The target is the bacterial enzyme 7,8-dihydroneopterin aldolase: MPGLLSVELNGLHFYAHHGLYAEEKKTGNEFEINLSVSYEPVSGTITDISDTVNYAKLYALLKTEMAKPRHLLETFAMEVVEMIHVSYPQAKKIDISITKLHVPIAKFIGTATVSYSREF

The starting design is an 88-residue minibinder: GVFENFEKFLKNNELPKEEVDFFKVEYVEPKDPDNDDLFDYHMKAYKIGKEKLKEYLKKKGYKYKIVAPILDEDEDGTITVGFVFVKI

The predicted pose of the binder on its target:
């Protein structure tokens, strides 16, 4: 069995305007994204960037999509995973989480996270 | 403005006004047209506002939780960063 390589982007922070309600979309929030893309290398030790899943291109995709507000974090997560798989058909597994840092409940100490995982 | 958004925010989230506090700062640094897109500019303003809130509350000796950030841009391009917060 070939091994799996994983490329991870961890602890990415964005100020963005996702939310179900108009006021949430207007005011914005801080979000944290964690992403993992796993794939089988085509052969042997990889020595060429063209054979990798490029983390700089993953970051650019995440930034672009974070700038487009969604009503639901689930929608963001599911759409991004599909877009990554289109761009990197070699991906065997894609895991993403998006966390809202400031939950608008006065006594709530913590955060809220949506996670989505796909195998291909 | 920020204060209209604050009152509407409290109402929509059923947050009693007496249970929360509010902090705001104007971010007036010019946008760099060569290096910043609007998304990055808002993130910069938010970060500066958050640091100013931290400094303000540290001086008073309070621990706190941010309930909601509020970012609003005026007609002249001035960004106001507000925070609804609670002392803990």

The site on the target includes strand residues His13 to Tyr15, Asn29 and Glu30, helical patches around Glu23 and Lys63, and a loop from His102 to Ile109. Nothing here is measured: all structures and effects on binding are computational predictions. Every mutation is in the binder, and each mutant is built from and compared with the best design so far, called the template.

What does p.Asp40Ala/p.His42Phe do in the binder's second helix?

Prediction: The mutant ranks far worse. In the template, Asp40 forms a salt bridge with target Lys63, while His42 only grazes target His17. Alanine cannot keep that charge pair, but the mutant has no reliable placement on the target, and neither mutation can be singled out.

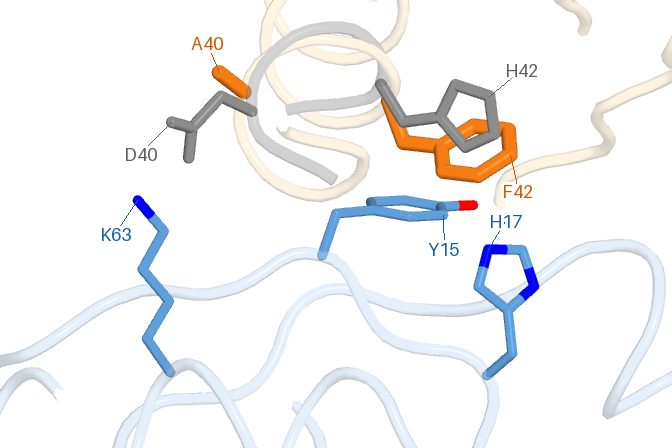
The p.Asp40Ala/p.His42Phe mutations near target Tyr15, His17 and Lys63, with old side chains gray, new ones orange and target residues blue. These views use one predicted model apiece and draw its polar contacts as dashes; a bond that most other predictions lack is treated as absent in the text.

How does p.Tyr46His/p.Lys65Tyr fare?

Prediction: The pair is predicted to be severely damaging. Binder Tyr46, in the second helix, hydrogen-bonds to target Glu30 and His102. Binder Lys65, in the second strand, hydrogen-bonds to the backbone of target Val103, Ile105 and Phe108. With both replaced, no dependable complex emerges, and their effects cannot be separated.

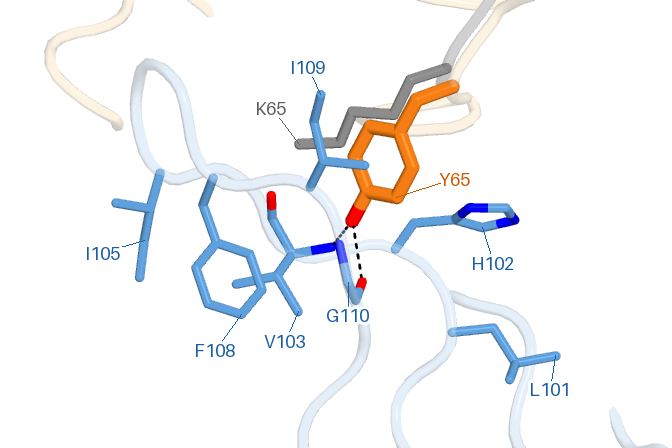
The p.Lys65Tyr mutation beside target Val103, Ile105, Phe108 and Ile109.

What follows from p.Val86Met in the third strand?

Prediction: It ranks worse. Methionine rests against target Ala106, just as valine does. Elsewhere, binder Leu71 gains a backbone hydrogen bond to target Tyr15, but binder Phe39 loses target Tyr15 and Ala16, and binder Asp40 loses its salt bridge. The longer side chain may shift how the binder sits.

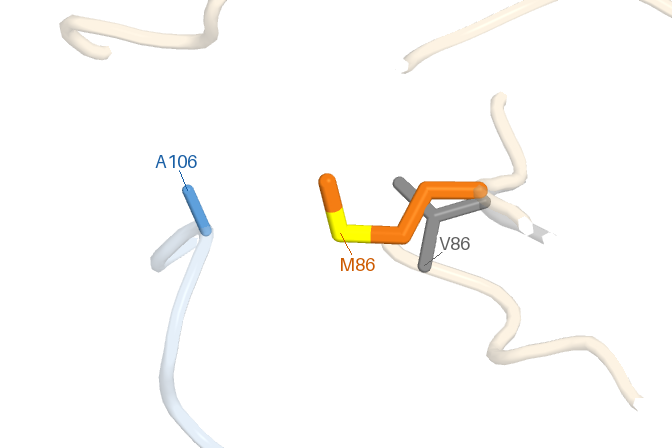
The p.Val86Met mutation beside target Ala106.

What happens with p.Lys65Val?

Prediction: This mutation is predicted to impair binding greatly. Lysine's long chain lies against target Phe108 and Ile109, and its amino group suits the backbone oxygens of that loop. Valine has neither the reach nor a side-chain donor, which may be why the mutant cannot be placed with confidence.

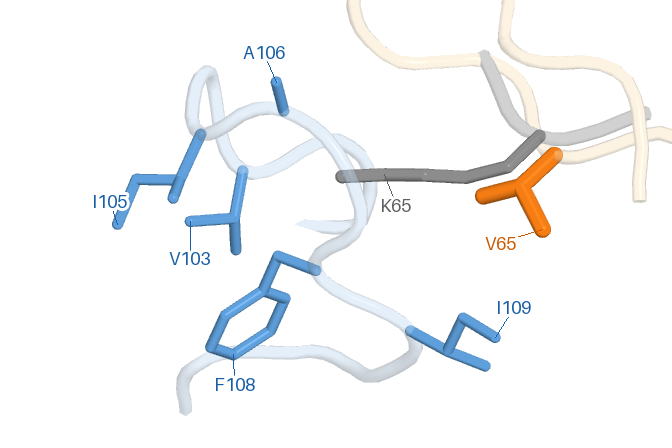
The p.Lys65Val mutation with target Val103, Ile105, Ala106, Phe108 and Ile109.

Where does the loop mutation p.Glu19Leu leave the design?

Prediction: It ranks far worse. Binder Glu19 only brushes target Ala106, yet with leucine the bound arrangement becomes uncertain. The contacts do not explain so large an effect.

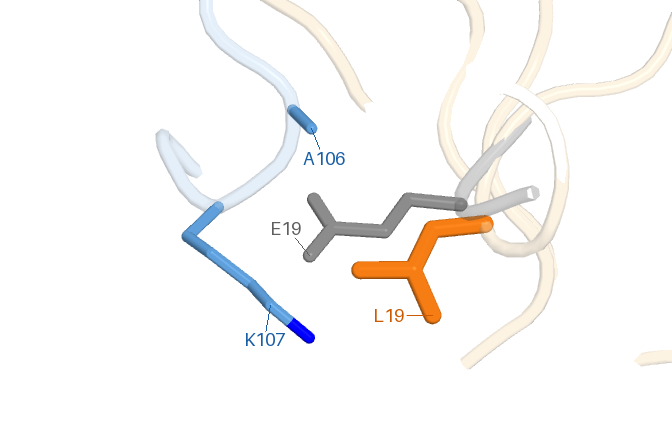
The p.Glu19Leu mutant laid onto the earlier design's pose, near target Ala106 and Lys107.

What does p.Asn13Leu do in the first helix?

Prediction: It is predicted to improve binding, and this mutant becomes the template. Asparagine lies against target Pro104, whereas leucine meets target Tyr21 and Glu23, and binder Leu15 picks up the proline contact. A nonpolar side chain plausibly suits the tyrosine ring and the carbon stem of the glutamate.

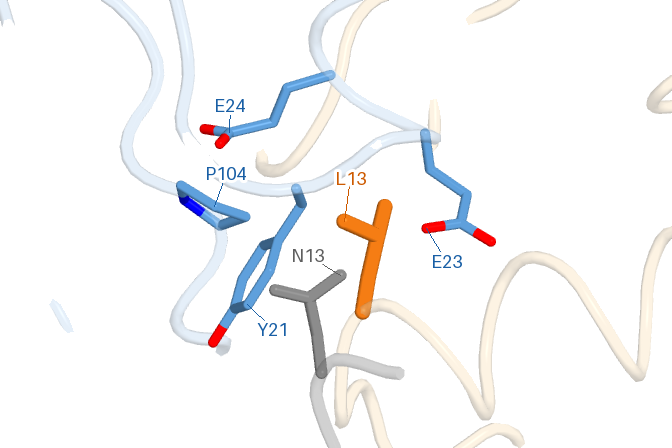
The p.Asn13Leu mutation among target Tyr21, Glu23, Glu24 and Pro104.

How does p.Leu13Tyr/p.Tyr46Phe compare with this template?

Prediction: The mutant ranks worse. Binder Tyr13 keeps leucine's partners and adds target Glu24 and Pro104. Binder Phe46 still sits against target Tyr15 and Glu30 but, lacking a hydroxyl, loses the hydrogen bonds to Glu30 and His102. That loss is a plausible cause, although the bulkier residue at binder position 13 could also contribute.

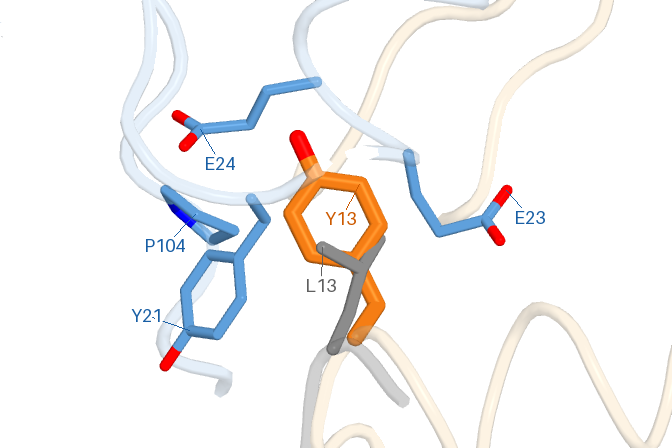
The p.Leu13Tyr mutation among target Tyr21, Glu23, Glu24 and Pro104.

What is the effect of p.Pro69Ile in the second strand?

Prediction: It is predicted to be highly damaging. Proline nestles against target Tyr15, Asn29 and His102, and isoleucine loses Asn29. Binder Leu15 and Phe39 also give up some packing, suggesting that proline's compact ring or constrained backbone helps seat the wider interface.

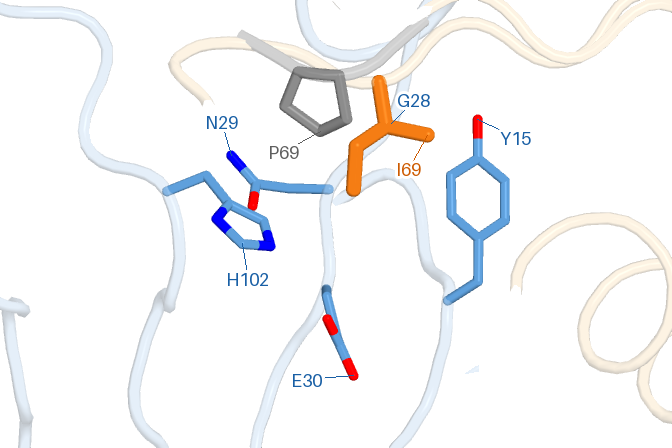
The p.Pro69Ile mutation with target Tyr15, Asn29 and His102.

What comes of p.Leu13Asn/p.Met43Asp?

Prediction: This pair ranks far worse. Binder residue 13 returns to target Pro104, and neighboring binder Asn12 loses its hold on target Glu23. Where binder Met43 covers target His13, Phe14 and Tyr15, aspartate hardly reaches the surface. A short, charged group probably suits this aromatic patch poorly, but the mutant also undoes an earlier gain.

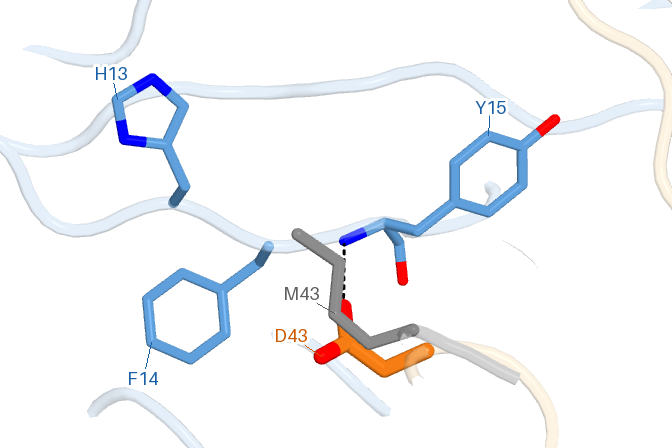
The p.Met43Asp mutation facing target His13, Phe14 and Tyr15.

How does the design respond to p.Phe39Lys in the second helix?

Prediction: The mutation is predicted to be tolerated, ranking about the same, and the template stays. Phenylalanine touches target Phe14, Tyr15, Lys63, Met66 and Ala67, while lysine makes no lasting contact. A residue can apparently cover much of the surface without being essential.

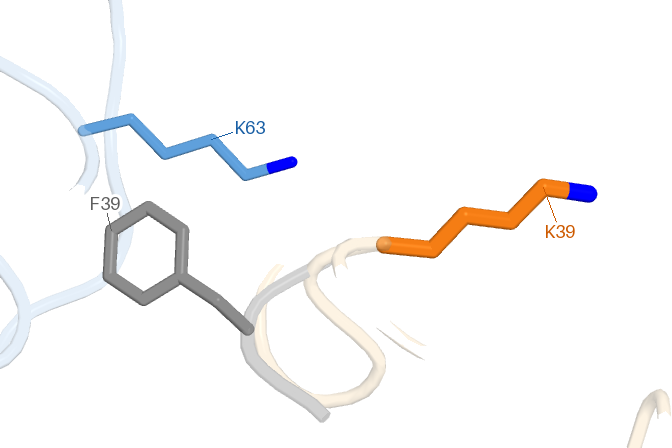
The p.Phe39Lys mutation near target Lys63, with the old binder laid onto the new pose.

What about the strand mutations p.Ile66Thr/p.Val86Tyr?

Prediction: Together they are predicted to impair binding severely. Binder Ile66 leans on target His102, and binder Val86 on target Ala106, but the mutant yields no trustworthy pose. Added polarity at the first position or added bulk at the second could be responsible.

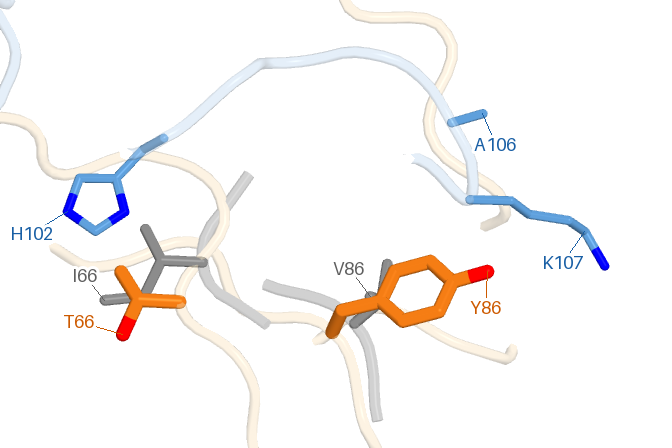
The p.Ile66Thr/p.Val86Tyr mutations with target His102, Ala106 and Lys107.

Where does p.Glu19Asn rank?

Prediction: It ranks worse. Glutamate's glancing contacts with target Ala106 and Lys107 disappear. Binder Pro16 gains target Ala106, while binder Val2 loses target Thr27. Both leucine and asparagine remove a negative charge near target Lys107, so electrostatic attraction may matter here, although no salt bridge is seen.

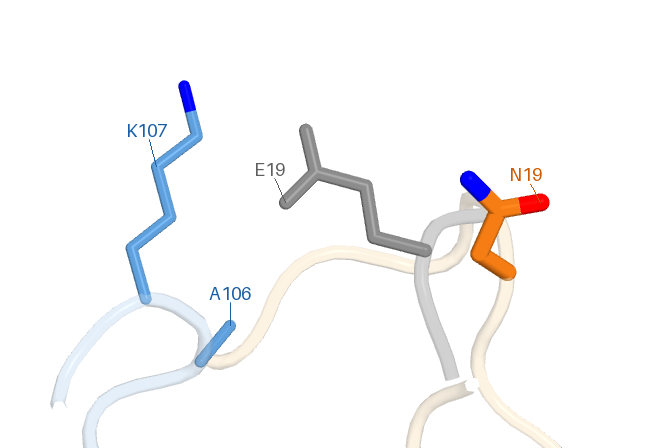
The p.Glu19Asn mutation near target Ala106 and Lys107.

What does p.Asn12Gln change in the first helix?

Prediction: The mutation is predicted to be damaging. Asparagine hydrogen-bonds to target Glu23. Glutamine still touches that residue but loses the bond, and binder Leu13 loses its contact there too. The extra methylene probably puts the amide out of position.

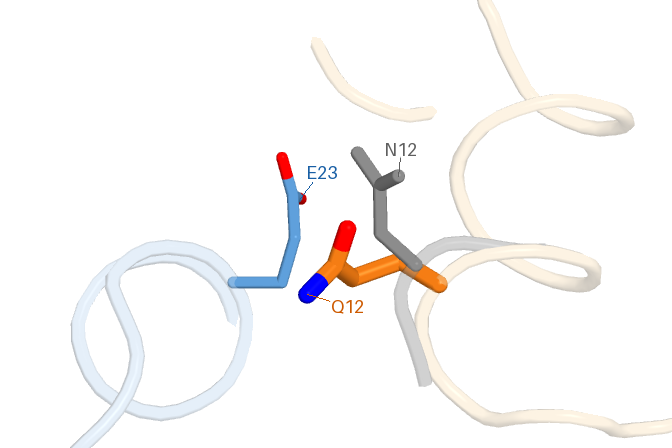
The p.Asn12Gln mutation beside target Glu23.

How does p.Phe39Val/p.Met43Phe fare?

Prediction: The pair is predicted to be advantageous and joins Leu13 in the template. Binder Val39 keeps only target Lys63 and Ala67, while binder Phe43 retains target His13, Phe14 and Tyr15 and adds Glu30. A ring may fit this aromatic patch well, and a smaller neighbor may give it room, but neither mutation can be credited alone.

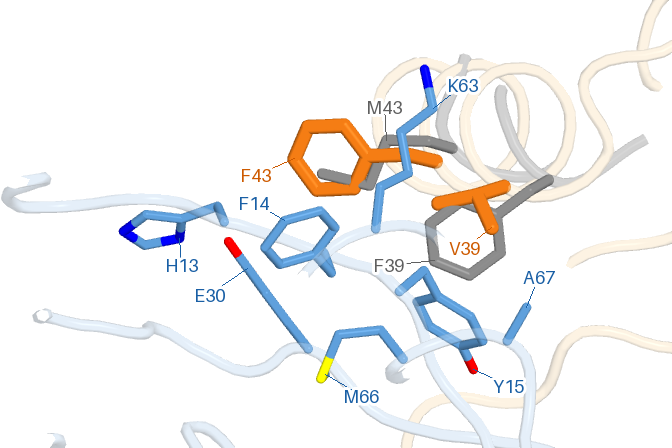
The p.Phe39Val/p.Met43Phe mutations with target His13, Phe14, Tyr15, Glu30, Lys63 and Ala67.

What happens with p.Phe43Leu?

Prediction: The ranking is essentially unchanged, and the template keeps Phe43. Of phenylalanine's partners, leucine retains only target Phe14, which binder Val39 now also touches. An aromatic ring therefore seems optional when another hydrophobic side chain takes its place.

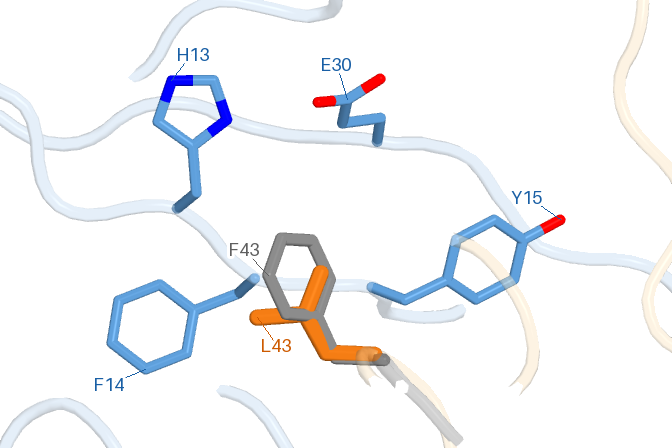
The p.Phe43Leu mutation facing target His13, Phe14, Tyr15 and Glu30.

What follows from p.Phe43Asp/p.Tyr46Leu?

Prediction: The mutant ranks far worse. Binder Asp43 trades broad packing for a hydrogen bond to target His13. Binder Leu46 stays against target Tyr15 and Glu30 but lacks tyrosine's hydrogen bonds, and the salt bridge from binder Asp40 to target Lys63 also goes. Either mutation could account for the drop.

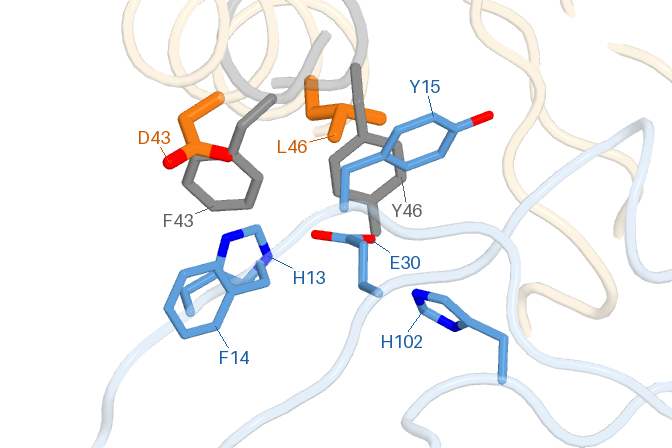
The p.Phe43Asp/p.Tyr46Leu mutations with target His13, Phe14, Tyr15, Glu30 and His102.

What does p.Lys65Tyr do on its own?

Prediction: It is predicted to impair binding sharply. Tyrosine touches target Ile109 and bonds to the backbone of target Lys107, but lysine's bonds to target Val103, Ile105 and Phe108 are lost. Contacts around the binder's first helix also rearrange. Taken with the valine result, this suggests that the loop favors an amino group able to engage several backbone oxygens together.

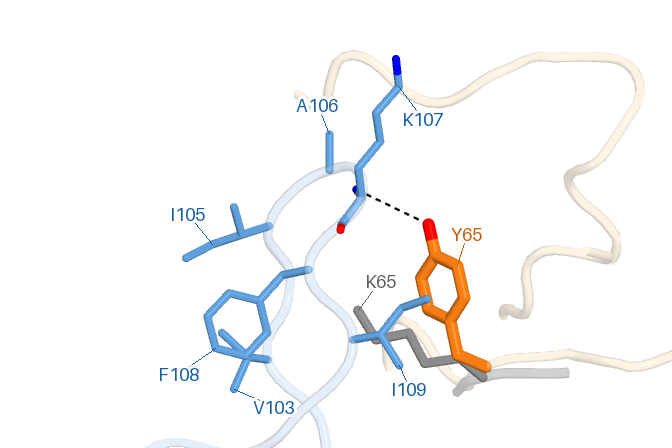
The p.Lys65Tyr mutation with target Val103, Ile105, Lys107, Phe108 and Ile109.

How does p.Tyr46Leu behave by itself?

Prediction: It ranks far worse, even without aspartate at binder position 43. Leucine preserves contact with target Tyr15 and Glu30 but cannot hydrogen-bond to Glu30 or His102. Binder Phe43 also loses target Phe14 and Tyr15, and binder Asp40 its salt bridge. Tyrosine's ring and hydroxyl may together hold this helix in place.

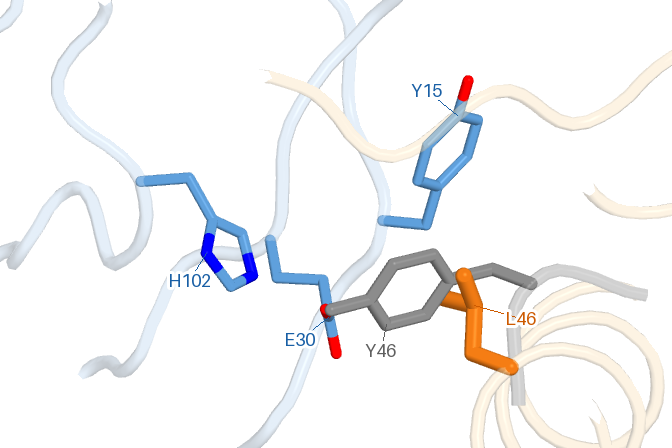
The p.Tyr46Leu mutation beside target Tyr15, Glu30 and His102.

What is the effect of p.Leu71Phe in the second strand?

Prediction: This mutant ranks worse. Like leucine, phenylalanine lies against target Tyr15 and forms a backbone-to-backbone hydrogen bond with target Thr27. Binder Pro69 even gains a backbone hydrogen bond to that threonine, so the contacts leave the decline unexplained.

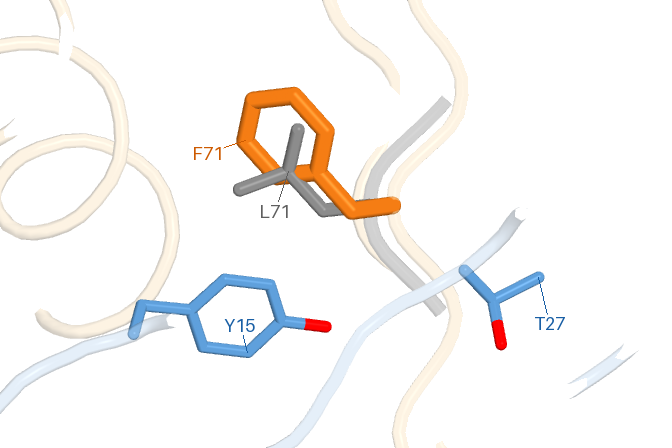
The p.Leu71Phe mutation beside target Tyr15 and Thr27.

The best design overall carries p.Asn13Leu/p.Phe39Val/p.Met43Phe: GVFENFEKFLKNLELPKEEVDFFKVEYVEPKDPDNDDLVDYHFKAYKIGKEKLKEYLKKKGYKYKIVAPILDEDEDGTITVGFVFVKI

It ranks far better than the starting design, and its interface is predicted with confidence.

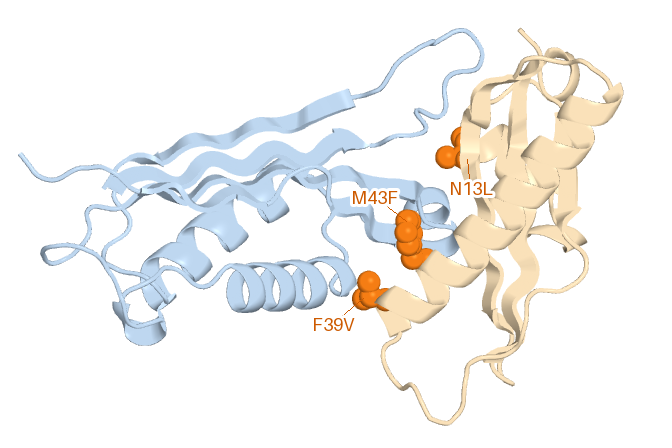
The whole final complex, with the target pale blue, the binder pale orange and the side chains of p.Asn13Leu/p.Phe39Val/p.Met43Phe as orange spheres.

What, then, does this target want from a binder? The predictions favor precisely placed polar groups: Lys65 for the backbone of the target's Val103 to Phe108 loop, Tyr46 for target Glu30 and His102, and Asn12 for target Glu23. Around these they favor close nonpolar packing, with Pro69 against target Tyr15, Asn29 and His102, Leu13 beside target Glu23, and phenylalanine or leucine at binder position 43 against target Phe14. Binder position 39 is more permissive, with valine accompanying Phe43 in the best design.

The predictions argue against replacing binder Lys65, Tyr46 or Pro69, enlarging binder Leu71 or Val86, or removing binder Glu19 despite its faint contact. Aspartate at binder position 43 and the loss of binder Asp40 or Ile66 also look unfavorable, though each appears only alongside another mutation. Overall, the modelled interface rewards preserving its specific hydrogen bonds more reliably than it rewards simply adding contacts.